# A nanobody against the FAD-binding domain of VuuB

The surface covered by this nanobody was a patch of β-strands and adjoining loops, with a short helical turn at one edge. It offered exposed aliphatic side chains for packing, interspersed with acidic groups. It belongs to the FAD-binding FR-type domain of VuuB, the ferric vulnibactin reductase of Vibrio vulnificus.

Target sequence: VYPMLLDFVRKETISKNLLRVTLTGEDLIGFPEDQNGSHIKVFFPNQASGILQLPVREGDNVIWPEHKPVPRAYSVRQYRAAVNELDIDFVTHGEETPGGGWALKADIGSQIGLIGPAGPDPLI

Starting nanobody (VHH, 115 residues): QLQLVESGGGLVQAGGSMRLSCAASRNADFAGIGWHRQAPGKQRELVAKIVVDLELYADSVKGRFTISRDNTKNTVYLQMNSLKVEDTAVYYCAARLKGLFPDYWGQGTQVTVSS

A model of the two together, with the target as the first chain:
């Protein structure tokens, strides 16, 4: 089971410390609808290098990448199957945090990994 | 085994146009394919990418660059109009195959925009 690799599409300021980020990707096709509020794990780029690499699970083994990603729990805001877009809301507390900081700096070309919704085997 | 070959780069005056091509060495089903660039002393950045049916563009090129795909020739194009000196960079084609990791990269083609 691989994490999905998703590309940044756009973001919208919802309130002072809340950004809504819209993501897409081939791996997202078939994501279940009606998952608003469902739990997901998001993998952010390695904080030292800024590089995103995702671990690969083969049976019971996990093959760890050189640039270890930073996992954080989030919730699905909405998935729109007709346009293959996933929204995630990020609470922001400055640019230093792995998730909120990523969202503040995100632009076209930014990527994240994603497992879920409510995946049975979370990757570390 | 998969190879990506860029062509079409060169010298162009500011305000001019140029079309880059990226030919894939075999028919392939891409999860994403597009163009990155790296200017001297800068990090490589995404320019344009096709993800499924969506075209993504860096803000710096929106309205000036157009990415397109000819599946009959396994070729992706970058049409660059209204070129600026700051567009000077090595342009790389990059692709990800469905179900495969990591990305494949071409060797790059130089684009130089003179004032």
């Amino acid at each position: 089971v691989y994490p999905m690799l998703l590309d940044f599409v756009r973001k919208e300021t919802i309130s002072k410390n809340l950004l809504r980020v819209t993501l897409t990707g081939e791996d997202l096709i078939g994501f279940p609808e009606d998952q608003n509020g469902s739990h997901i794990k998001v993998f952010f780029p390695n904080q030292a290098s800024g590089i995103l690499q995702l671990p690969v699970r083969e049976g019971d083994n996990v093959i760890w990448p050189e640039h270890k990603p930073v996992p954080r729990a989030y919730s699905v805001r909405q998935y729109r199957a007709a346009v293959n877009e996933l929204d995630i809301d990020f609470v922001t507390h400055g640019e230093e945090t792995p998730g909120g900081g990523w969202a503040l700096k995100a632009d076209i070309g930014s990527q994240i990994g994603l497992i879920g919704p409510a995946g049975p085997d979370p990757l570390i | 085994q998969l190879q990506l070959v860029e062509s079409g780069g060169g010298l162009v005056q500011a305000g001019g146009s140029m079309r880059l091509s990226c030919a894939a060495s075999r028919n392939a089903d891409f999860a994403g394919i597009g163009w990155h660039r790296q200017a001297p002393g800068k990090q490589r950045e995404l320019v344009a990418k096709i993800v499924v049916d969506l075209e993504l563009y860096a803000d710096s090129v929106k309205g000036r660059f157009t990415i397109s795909r000819d599946n009959t020739k396994n070729t992706v194009y970058l049409q660059m109009n209204s070129l600026k000196v700051e567009d000077t960079a090595v342009y790389y084609c990059a692709a990800r195959l469905k179900g495969l990791f990591p990305d494949y990269w071409g060797q790059g083609t130089q684009v130089t925009v003179s004032s």

Numbering is sequential along each chain and follows no antibody scheme. All structures and changes in binding were computed, and none was measured in the lab.

In the starting model, the binder's CDR2 lay across the patch: Val51 on the target's Thr24 and Gly25, Val52 on Glu26 and Ile29, Leu54 on Val9 and Thr24, and Leu56 on Val9 and Ile108. The binder's Lys49, also in CDR2, formed a salt bridge with Asp7, while Arg96 and Lys98 in CDR3 paired with Asp27 and Glu26, respectively. Ala31 in CDR1 rested against Glu26. From the framework, Leu46 covered the target's Ile108 and Gly109, and Asp59 sat near the like-charged Asp107.

A script chose the changes. Each variant was built on the best design so far, the working design, and compared with it.

## Valine 51 to aspartate, phenylalanine 101 to tyrosine

When valine 51 to aspartate and phenylalanine 101 to tyrosine were introduced, predicted binding was greatly weakened. No reliable pose emerged. Val51 had lain against the target's Thr24 and Gly25, where a carboxylate would plausibly be repelled by nearby Asp7 and Glu26. Phe101 in CDR3 had only grazed the target's Leu54, but its replacement may also have contributed.

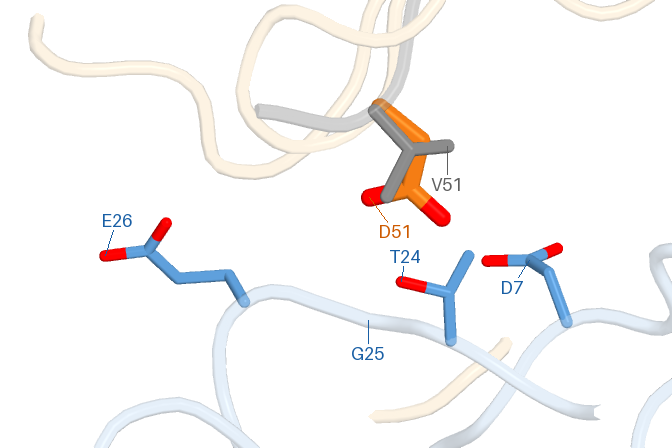
Valine 51 to aspartate, laid onto the earlier pose near Asp7, Thr24 and Glu26, with the old side chain gray, the new one orange and target residues blue. In every panel, a dashed line is a polar contact in that particular model; a bond that most other predictions lack is treated as absent in the text.

## Valine 51 to isoleucine, leucine 54 to arginine, arginine 96 to tyrosine

Modeling valine 51 to isoleucine, leucine 54 to arginine and arginine 96 to tyrosine strongly destabilized the complex. The binder could not be placed with confidence. All three original side chains had touched the target, and a neutral tyrosine could not reproduce the salt bridge from Arg96 to the target's Asp27.

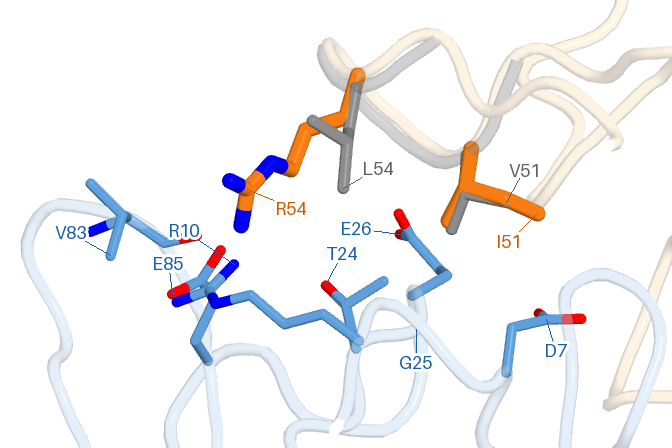
Valine 51 to isoleucine and leucine 54 to arginine, overlaid on the earlier pose near target Thr24, Gly25 and Glu85.

## Phenylalanine 30 to tyrosine, glycine 32 to aspartate, phenylalanine 101 to tyrosine

With phenylalanines 30 and 101 changed to tyrosine and glycine 32 to aspartate, predicted affinity fell sharply. The pose was uncertain, and since neither CDR1 residue had steadily touched the target, the contacts offered little explanation. Another carboxylate may have suited this acidic surface poorly.

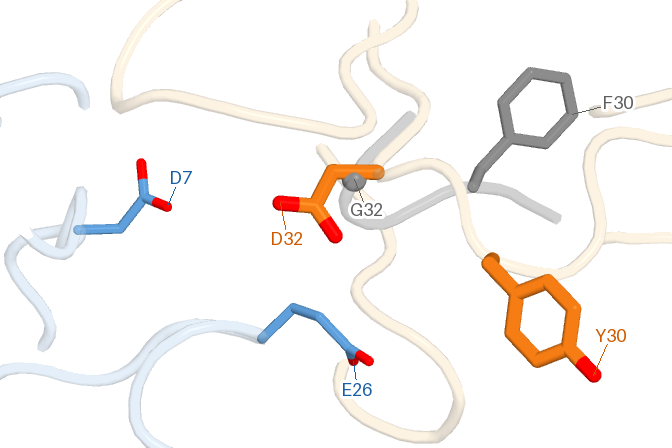
Phenylalanine 30 to tyrosine and glycine 32 to aspartate, superposed on the earlier pose with target Asp7 and Glu26.

## Valine 51 to isoleucine, leucine 54 to phenylalanine, lysine 98 to glycine

Introducing valine 51 to isoleucine, leucine 54 to phenylalanine and lysine 98 to glycine left predicted binding far weaker. There was no dependable pose to inspect. Glycine necessarily gave up the salt bridge to the target's Glu26, and the larger CDR2 side chains may have crowded Thr24.

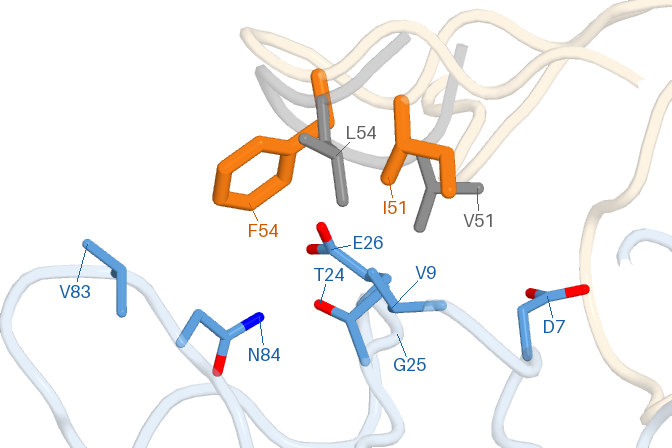
Valine 51 to isoleucine and leucine 54 to phenylalanine, laid onto the earlier pose near target Val9, Thr24 and Gly25.

## Alanine 31 to glycine, valine 52 to leucine

When alanine 31 to glycine and valine 52 to leucine were modeled, the complex was severely destabilized. Both original residues had leaned on the target's Glu26. With the new placement uncertain, I could only infer that losing a methyl group, lengthening the valine, or both had spoiled a close fit.

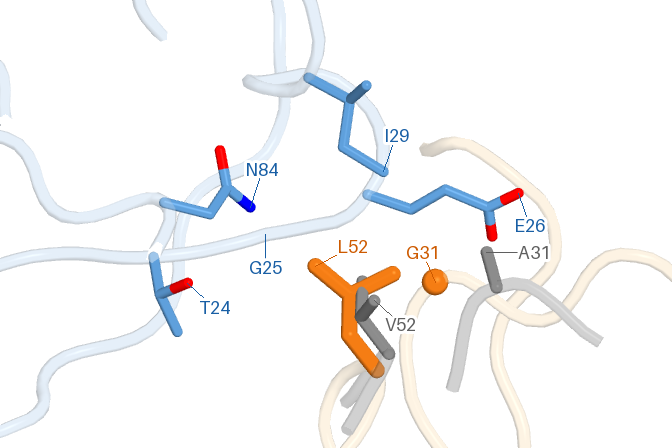
Valine 52 to leucine and alanine 31 to glycine, with target Glu26 and Ile29.

## Tyrosine 57 to phenylalanine, arginine 96 to tyrosine, lysine 98 to tyrosine

Changing tyrosine 57 to phenylalanine and both arginine 96 and lysine 98 to tyrosine sent predicted affinity steeply down. No convincing pose remained. Tyr57 had merely brushed the target's Ile108, so the likelier cost was removing the positive charges opposite Glu26 and Asp27.

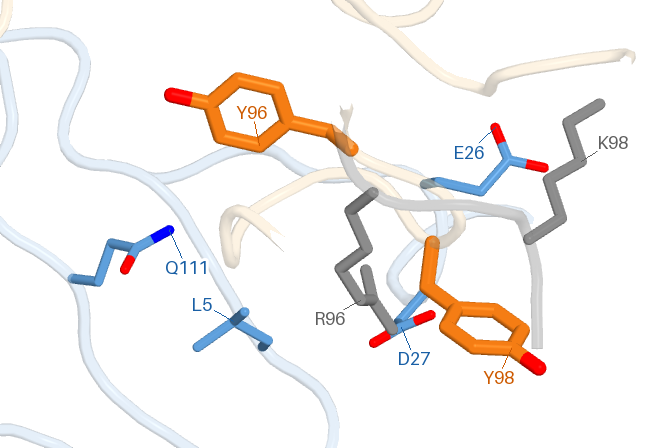
Lysine 98 and arginine 96 to tyrosine, overlaid on the earlier pose near target Leu5, Glu26 and Asp27.

## Leucine 54 to arginine, phenylalanine 101 to leucine

When leucine 54 to arginine and phenylalanine 101 to leucine were introduced, predicted binding was greatly improved. Both changes were carried forward into a new working design.

The binder's Leu54 had rested on Val9 and Thr24. Arginine instead lay along the target's Glu85, formed a salt bridge with it and hydrogen-bonded to the backbone of Val83. Its long stem and charged tip apparently reached polar partners that leucine could not use. The gain came despite the nearby positive charge of the target's Arg10 and the loss of packing between the binder's Leu56 and Val9.

Leu101 only exchanged a glancing contact with the target's Leu54 for one with its Val56. The contacts therefore pointed to Arg54, but the changes were not separated, and the same arginine had already appeared in a much poorer variant.

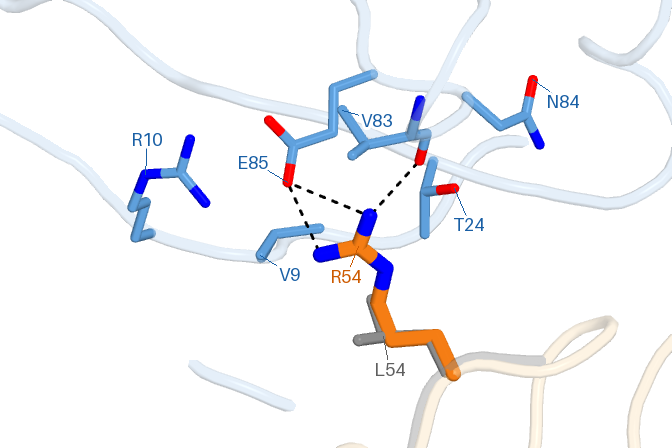
Leucine 54 to arginine, with target Val9, Arg10, Thr24, Val83 and Glu85.

## Alanine 31 to serine, aspartate 53 to glycine, lysine 98 to arginine

Modeling alanine 31 to serine, aspartate 53 to glycine and lysine 98 to arginine strongly destabilized the complex. The contacts did not explain this. Ser31 and Arg98 still met the target's Glu26, the salt bridge survived, and the binder's Val52 gained packing against Gly25. Position 53 had no steady partner before or after, although glycine might have loosened CDR2.

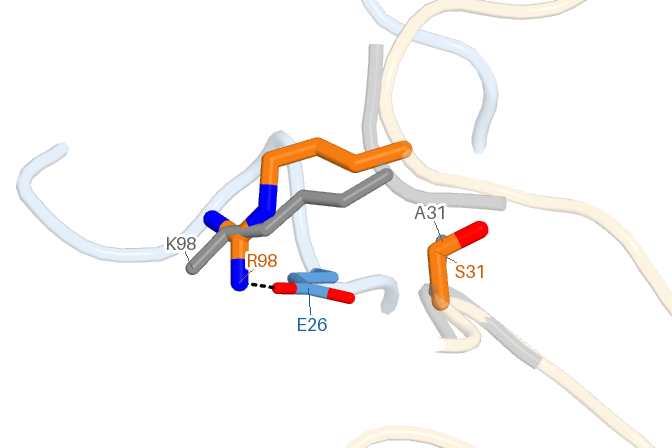
Lysine 98 to arginine and alanine 31 to serine, beside target Glu26.

## Alanine 28 to glycine, glycine 32 to serine, leucine 100 to glutamine

With alanine 28 to glycine, glycine 32 to serine and leucine 100 to glutamine, predicted affinity rose, and all three joined the working design. None of these positions steadily touched the target before or after, so the benefit may have come indirectly, through the shape of CDR1 or CDR3.

In this model, the binder's Lys98 lay against Glu26 without a salt bridge, Val51 rested on Gly25, and Leu101 packed against the target's Tyr2.

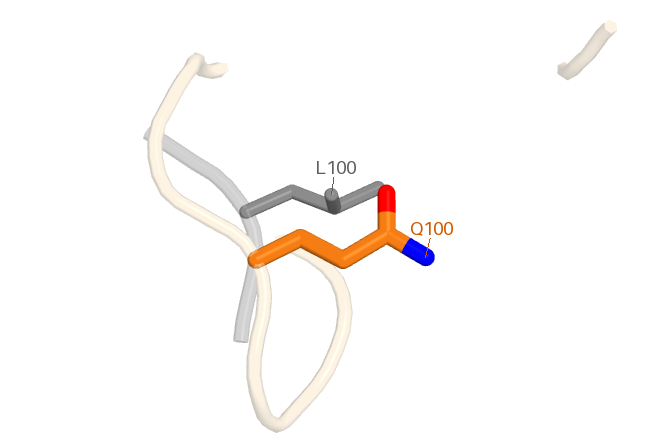
Leucine 100 to glutamine, with no target residue close enough to draw.

## Valine 52 to phenylalanine, lysine 98 to proline

Introducing valine 52 to phenylalanine and lysine 98 to proline greatly weakened predicted binding. The binder had no trustworthy placement. An aromatic ring may have been too large for the valine's seat on the target's Glu26 and Ile29, while proline removed a charge and could have distorted CDR3.

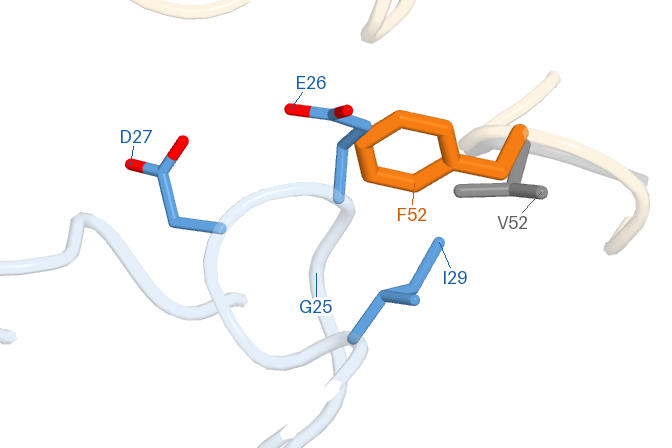
Valine 52 to phenylalanine, superposed on the earlier pose near target Glu26 and Ile29.

## Leucine 56 to isoleucine, arginine 96 to leucine

When leucine 56 to isoleucine and arginine 96 to leucine were modeled, the complex became far less stable. Its geometry was uncertain. Leucine could in principle replace the arginine's packing against the target's Leu5, but not its pairing with Asp27. Moving the branch point at position 56 may also have disturbed the fit against Ile108.

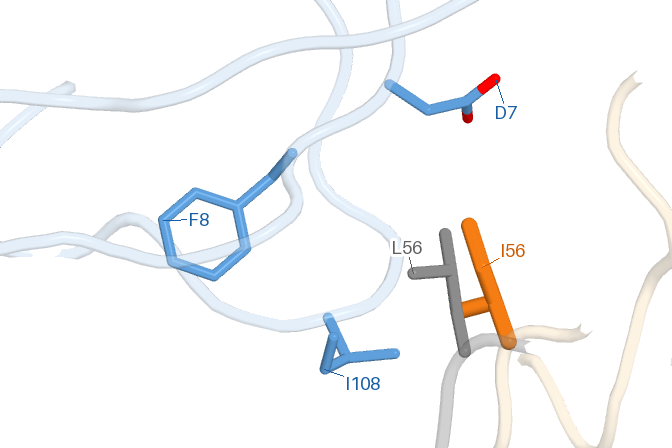
Leucine 56 to isoleucine, with target Asp7, Phe8 and Ile108.

## Valine 51 to threonine, arginine 54 to tyrosine

Changing valine 51 to threonine and arginine 54 to tyrosine lowered predicted affinity sharply. The new contacts could not be trusted. Threonine kept the valine's shape but added polarity where it had met the target's Gly25, and tyrosine lacked the charge to pair with Glu85. Either could have mattered.

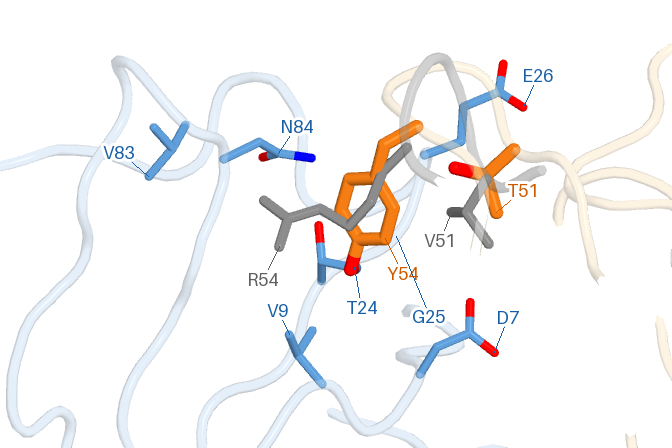
Arginine 54 to tyrosine and valine 51 to threonine, with target Thr24, Gly25 and Val83.

## Glycine 28 to isoleucine, valine 52 to leucine

When glycine 28 to isoleucine and valine 52 to leucine were introduced, predicted binding was much weaker. Leu52 still met the target's Glu26 and Ile29, and position 28 still had no steady partner, but the binder's Leu101 lost its packing against Tyr2. Leucine at 52 had now appeared in two poor variants, suggesting that reaching the same neighbors need not mean fitting them equally well.

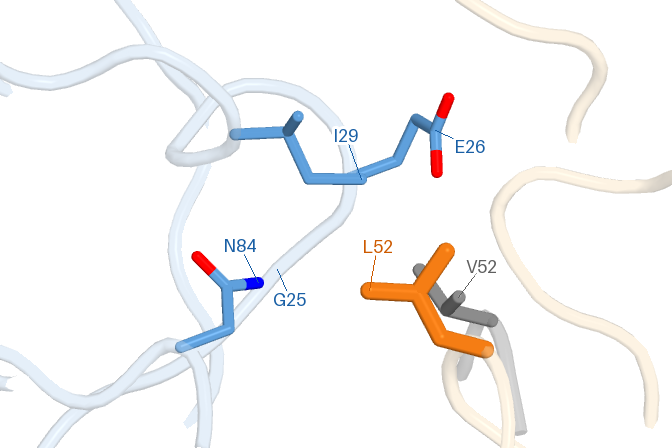
Valine 52 to leucine, with target Gly25, Glu26 and Ile29.

## Tyrosine 57 to valine, arginine 96 to tyrosine

Modeling tyrosine 57 to valine and arginine 96 to tyrosine severely destabilized the complex. Val57 skimmed the target's Ile108 as tyrosine had, but Tyr96 kept neither the packing against Leu5 nor the salt bridge to Asp27.

The binder shifted. Its Val51 moved from Gly25 to Asp7 and Thr24, and Leu56 regained Val9, while Leu46 lost Gly109 and Lys98 lost Glu26. I took this as a sign that Arg96 helped hold the interface in register.

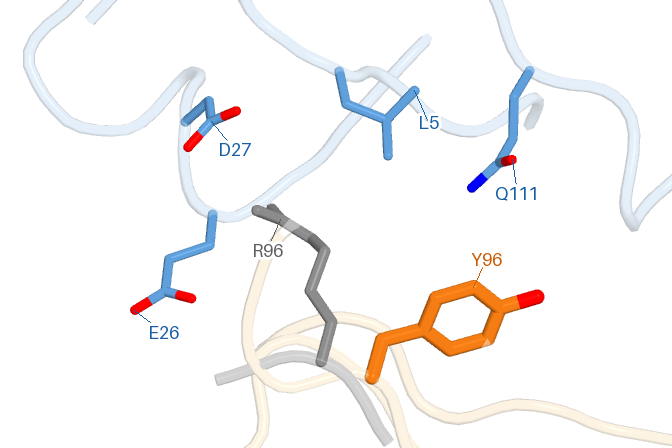
Arginine 96 to tyrosine, with target Leu5, Glu26, Asp27 and Gln111.

## Arginine 54 to glycine, leucine 56 to valine

With arginine 54 to glycine and leucine 56 to valine, predicted affinity dropped steeply. No clear pose was found. Glycine left nothing to reach the target's Val83 and Glu85, and the shorter valine may have fallen short of Ile108.

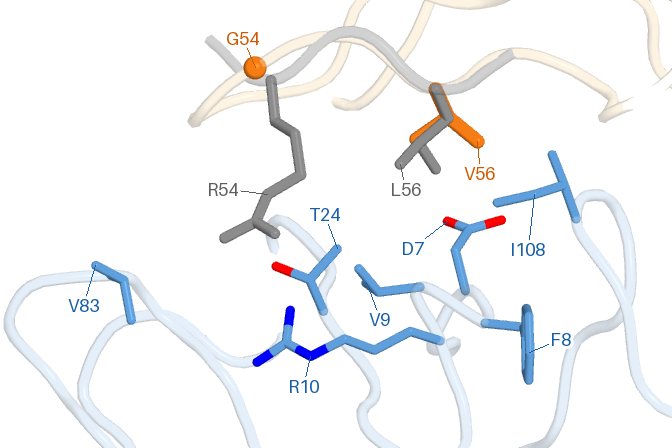
Arginine 54 to glycine and leucine 56 to valine, laid onto the earlier pose near target Val9, Val83 and Ile108.

## Valine 51 to serine, alanine 58 to threonine

Introducing valine 51 to serine and alanine 58 to threonine greatly weakened predicted binding. Ser51 traded packing against the target's Gly25 for a hydrogen bond to Asp7, while position 58 stayed in marginal contact with Ile108. A hydrogen bond must compete with water, and this one may not have repaid the lost packing.

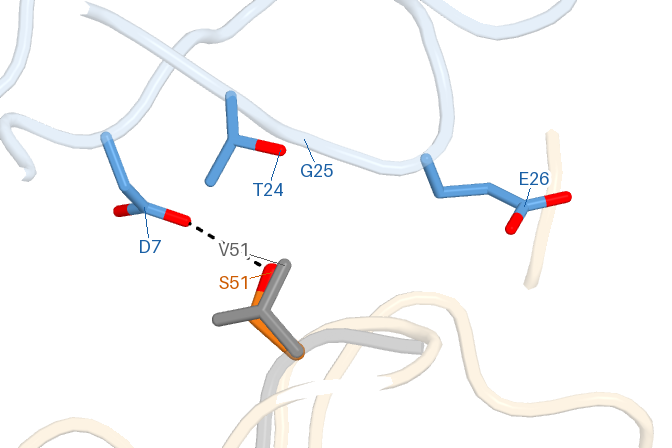
Valine 51 to serine, with target Asp7, Thr24 and Gly25.

## Arginine 54 to glycine, arginine 96 to lysine, lysine 98 to serine

When arginine 54 to glycine, arginine 96 to lysine and lysine 98 to serine were modeled, the complex was strongly destabilized. The binder found no reliable position, having lost the basic side chains facing the target's Glu85 and Glu26. Those losses obscured whether lysine could serve at position 96.

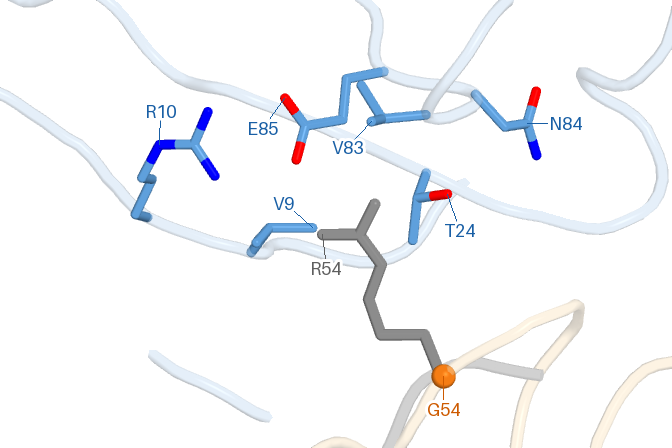
Arginine 54 to glycine, overlaid on the earlier pose near target Arg10, Val83 and Glu85.

## Valine 52 to methionine, leucine 56 to isoleucine, tyrosine 57 to isoleucine

Changing valine 52 to methionine and both leucine 56 and tyrosine 57 to isoleucine cut predicted affinity sharply. The pose was unresolved. All three replacements were hydrophobic, which suggested that shape mattered too where CDR2 met the target's Glu26, Ile29 and Ile108.

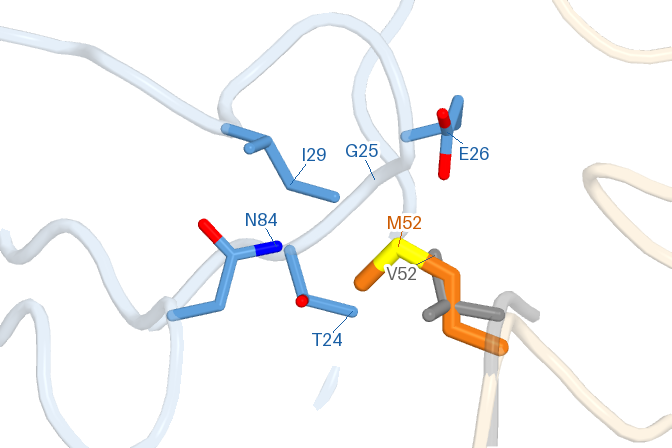
Valine 52 to methionine, with target Gly25, Glu26 and Ile29.

## Leucine 56 to arginine, tyrosine 57 to arginine

When leucine 56 and tyrosine 57 were both changed to arginine, predicted binding was far weaker. No credible pose emerged. Although much of the site was acidic, these residues had faced the target's Ile108, which offered a charged group no compensating partner.

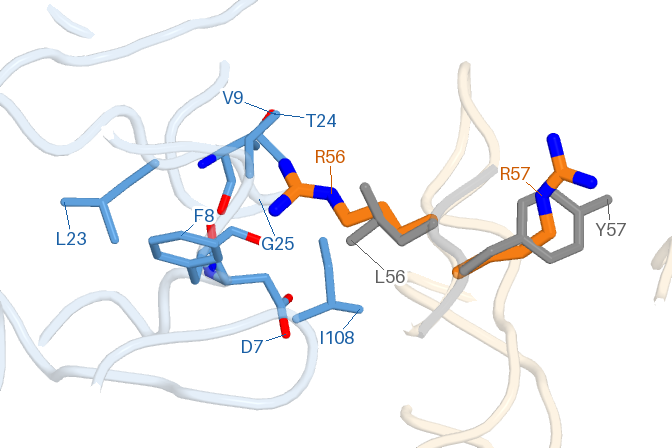
Leucine 56 and tyrosine 57 to arginine, superposed on the earlier pose near target Asp7, Val9 and Ile108.

## The resulting design and what this surface favored

The best design carried leucine 54 to arginine, phenylalanine 101 to leucine, alanine 28 to glycine, glycine 32 to serine and leucine 100 to glutamine. Its predicted binding was far better than that of the starting nanobody, and its interface was modeled with confidence.

Final sequence: QLQLVESGGGLVQAGGSMRLSCAASRNGDFASIGWHRQAPGKQRELVAKIVVDRELYADSVKGRFTISRDNTKNTVYLQMNSLKVEDTAVYYCAARLKGQLPDYWGQGTQVTVSS

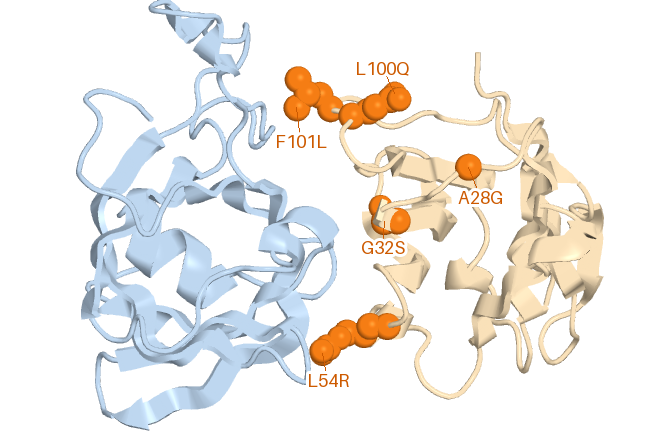
The whole final complex, with the target pale blue, the binder pale orange and side chains that differ from the start as orange spheres.

Because every variant combined changes, the preferences at single positions remained inferences. The predictions favored long basic side chains opposite particular target acids: Arg54 reaching Glu85 and the Val83 backbone, Arg96 spanning Leu5 and Asp27, and Lys98 against Glu26. The binder's Lys49 paired with Asp7 and its Leu46 covered Ile108 and Gly109, although neither was varied.

Among those charges, the predictions favored modest aliphatic side chains: Ala31 on the target's Glu26, Val51 on Gly25, Val52 on Glu26 and Ile29, Leu56 on Ile108, and Leu101 on Tyr2. They disfavored variants that made Val51 polar or larger, enlarged Val52, reshaped or charged Leu56, or replaced either interface arginine. Overall, they favored compact, closely fitted nonpolar packing, with positive charge placed where it could reach a carboxylate.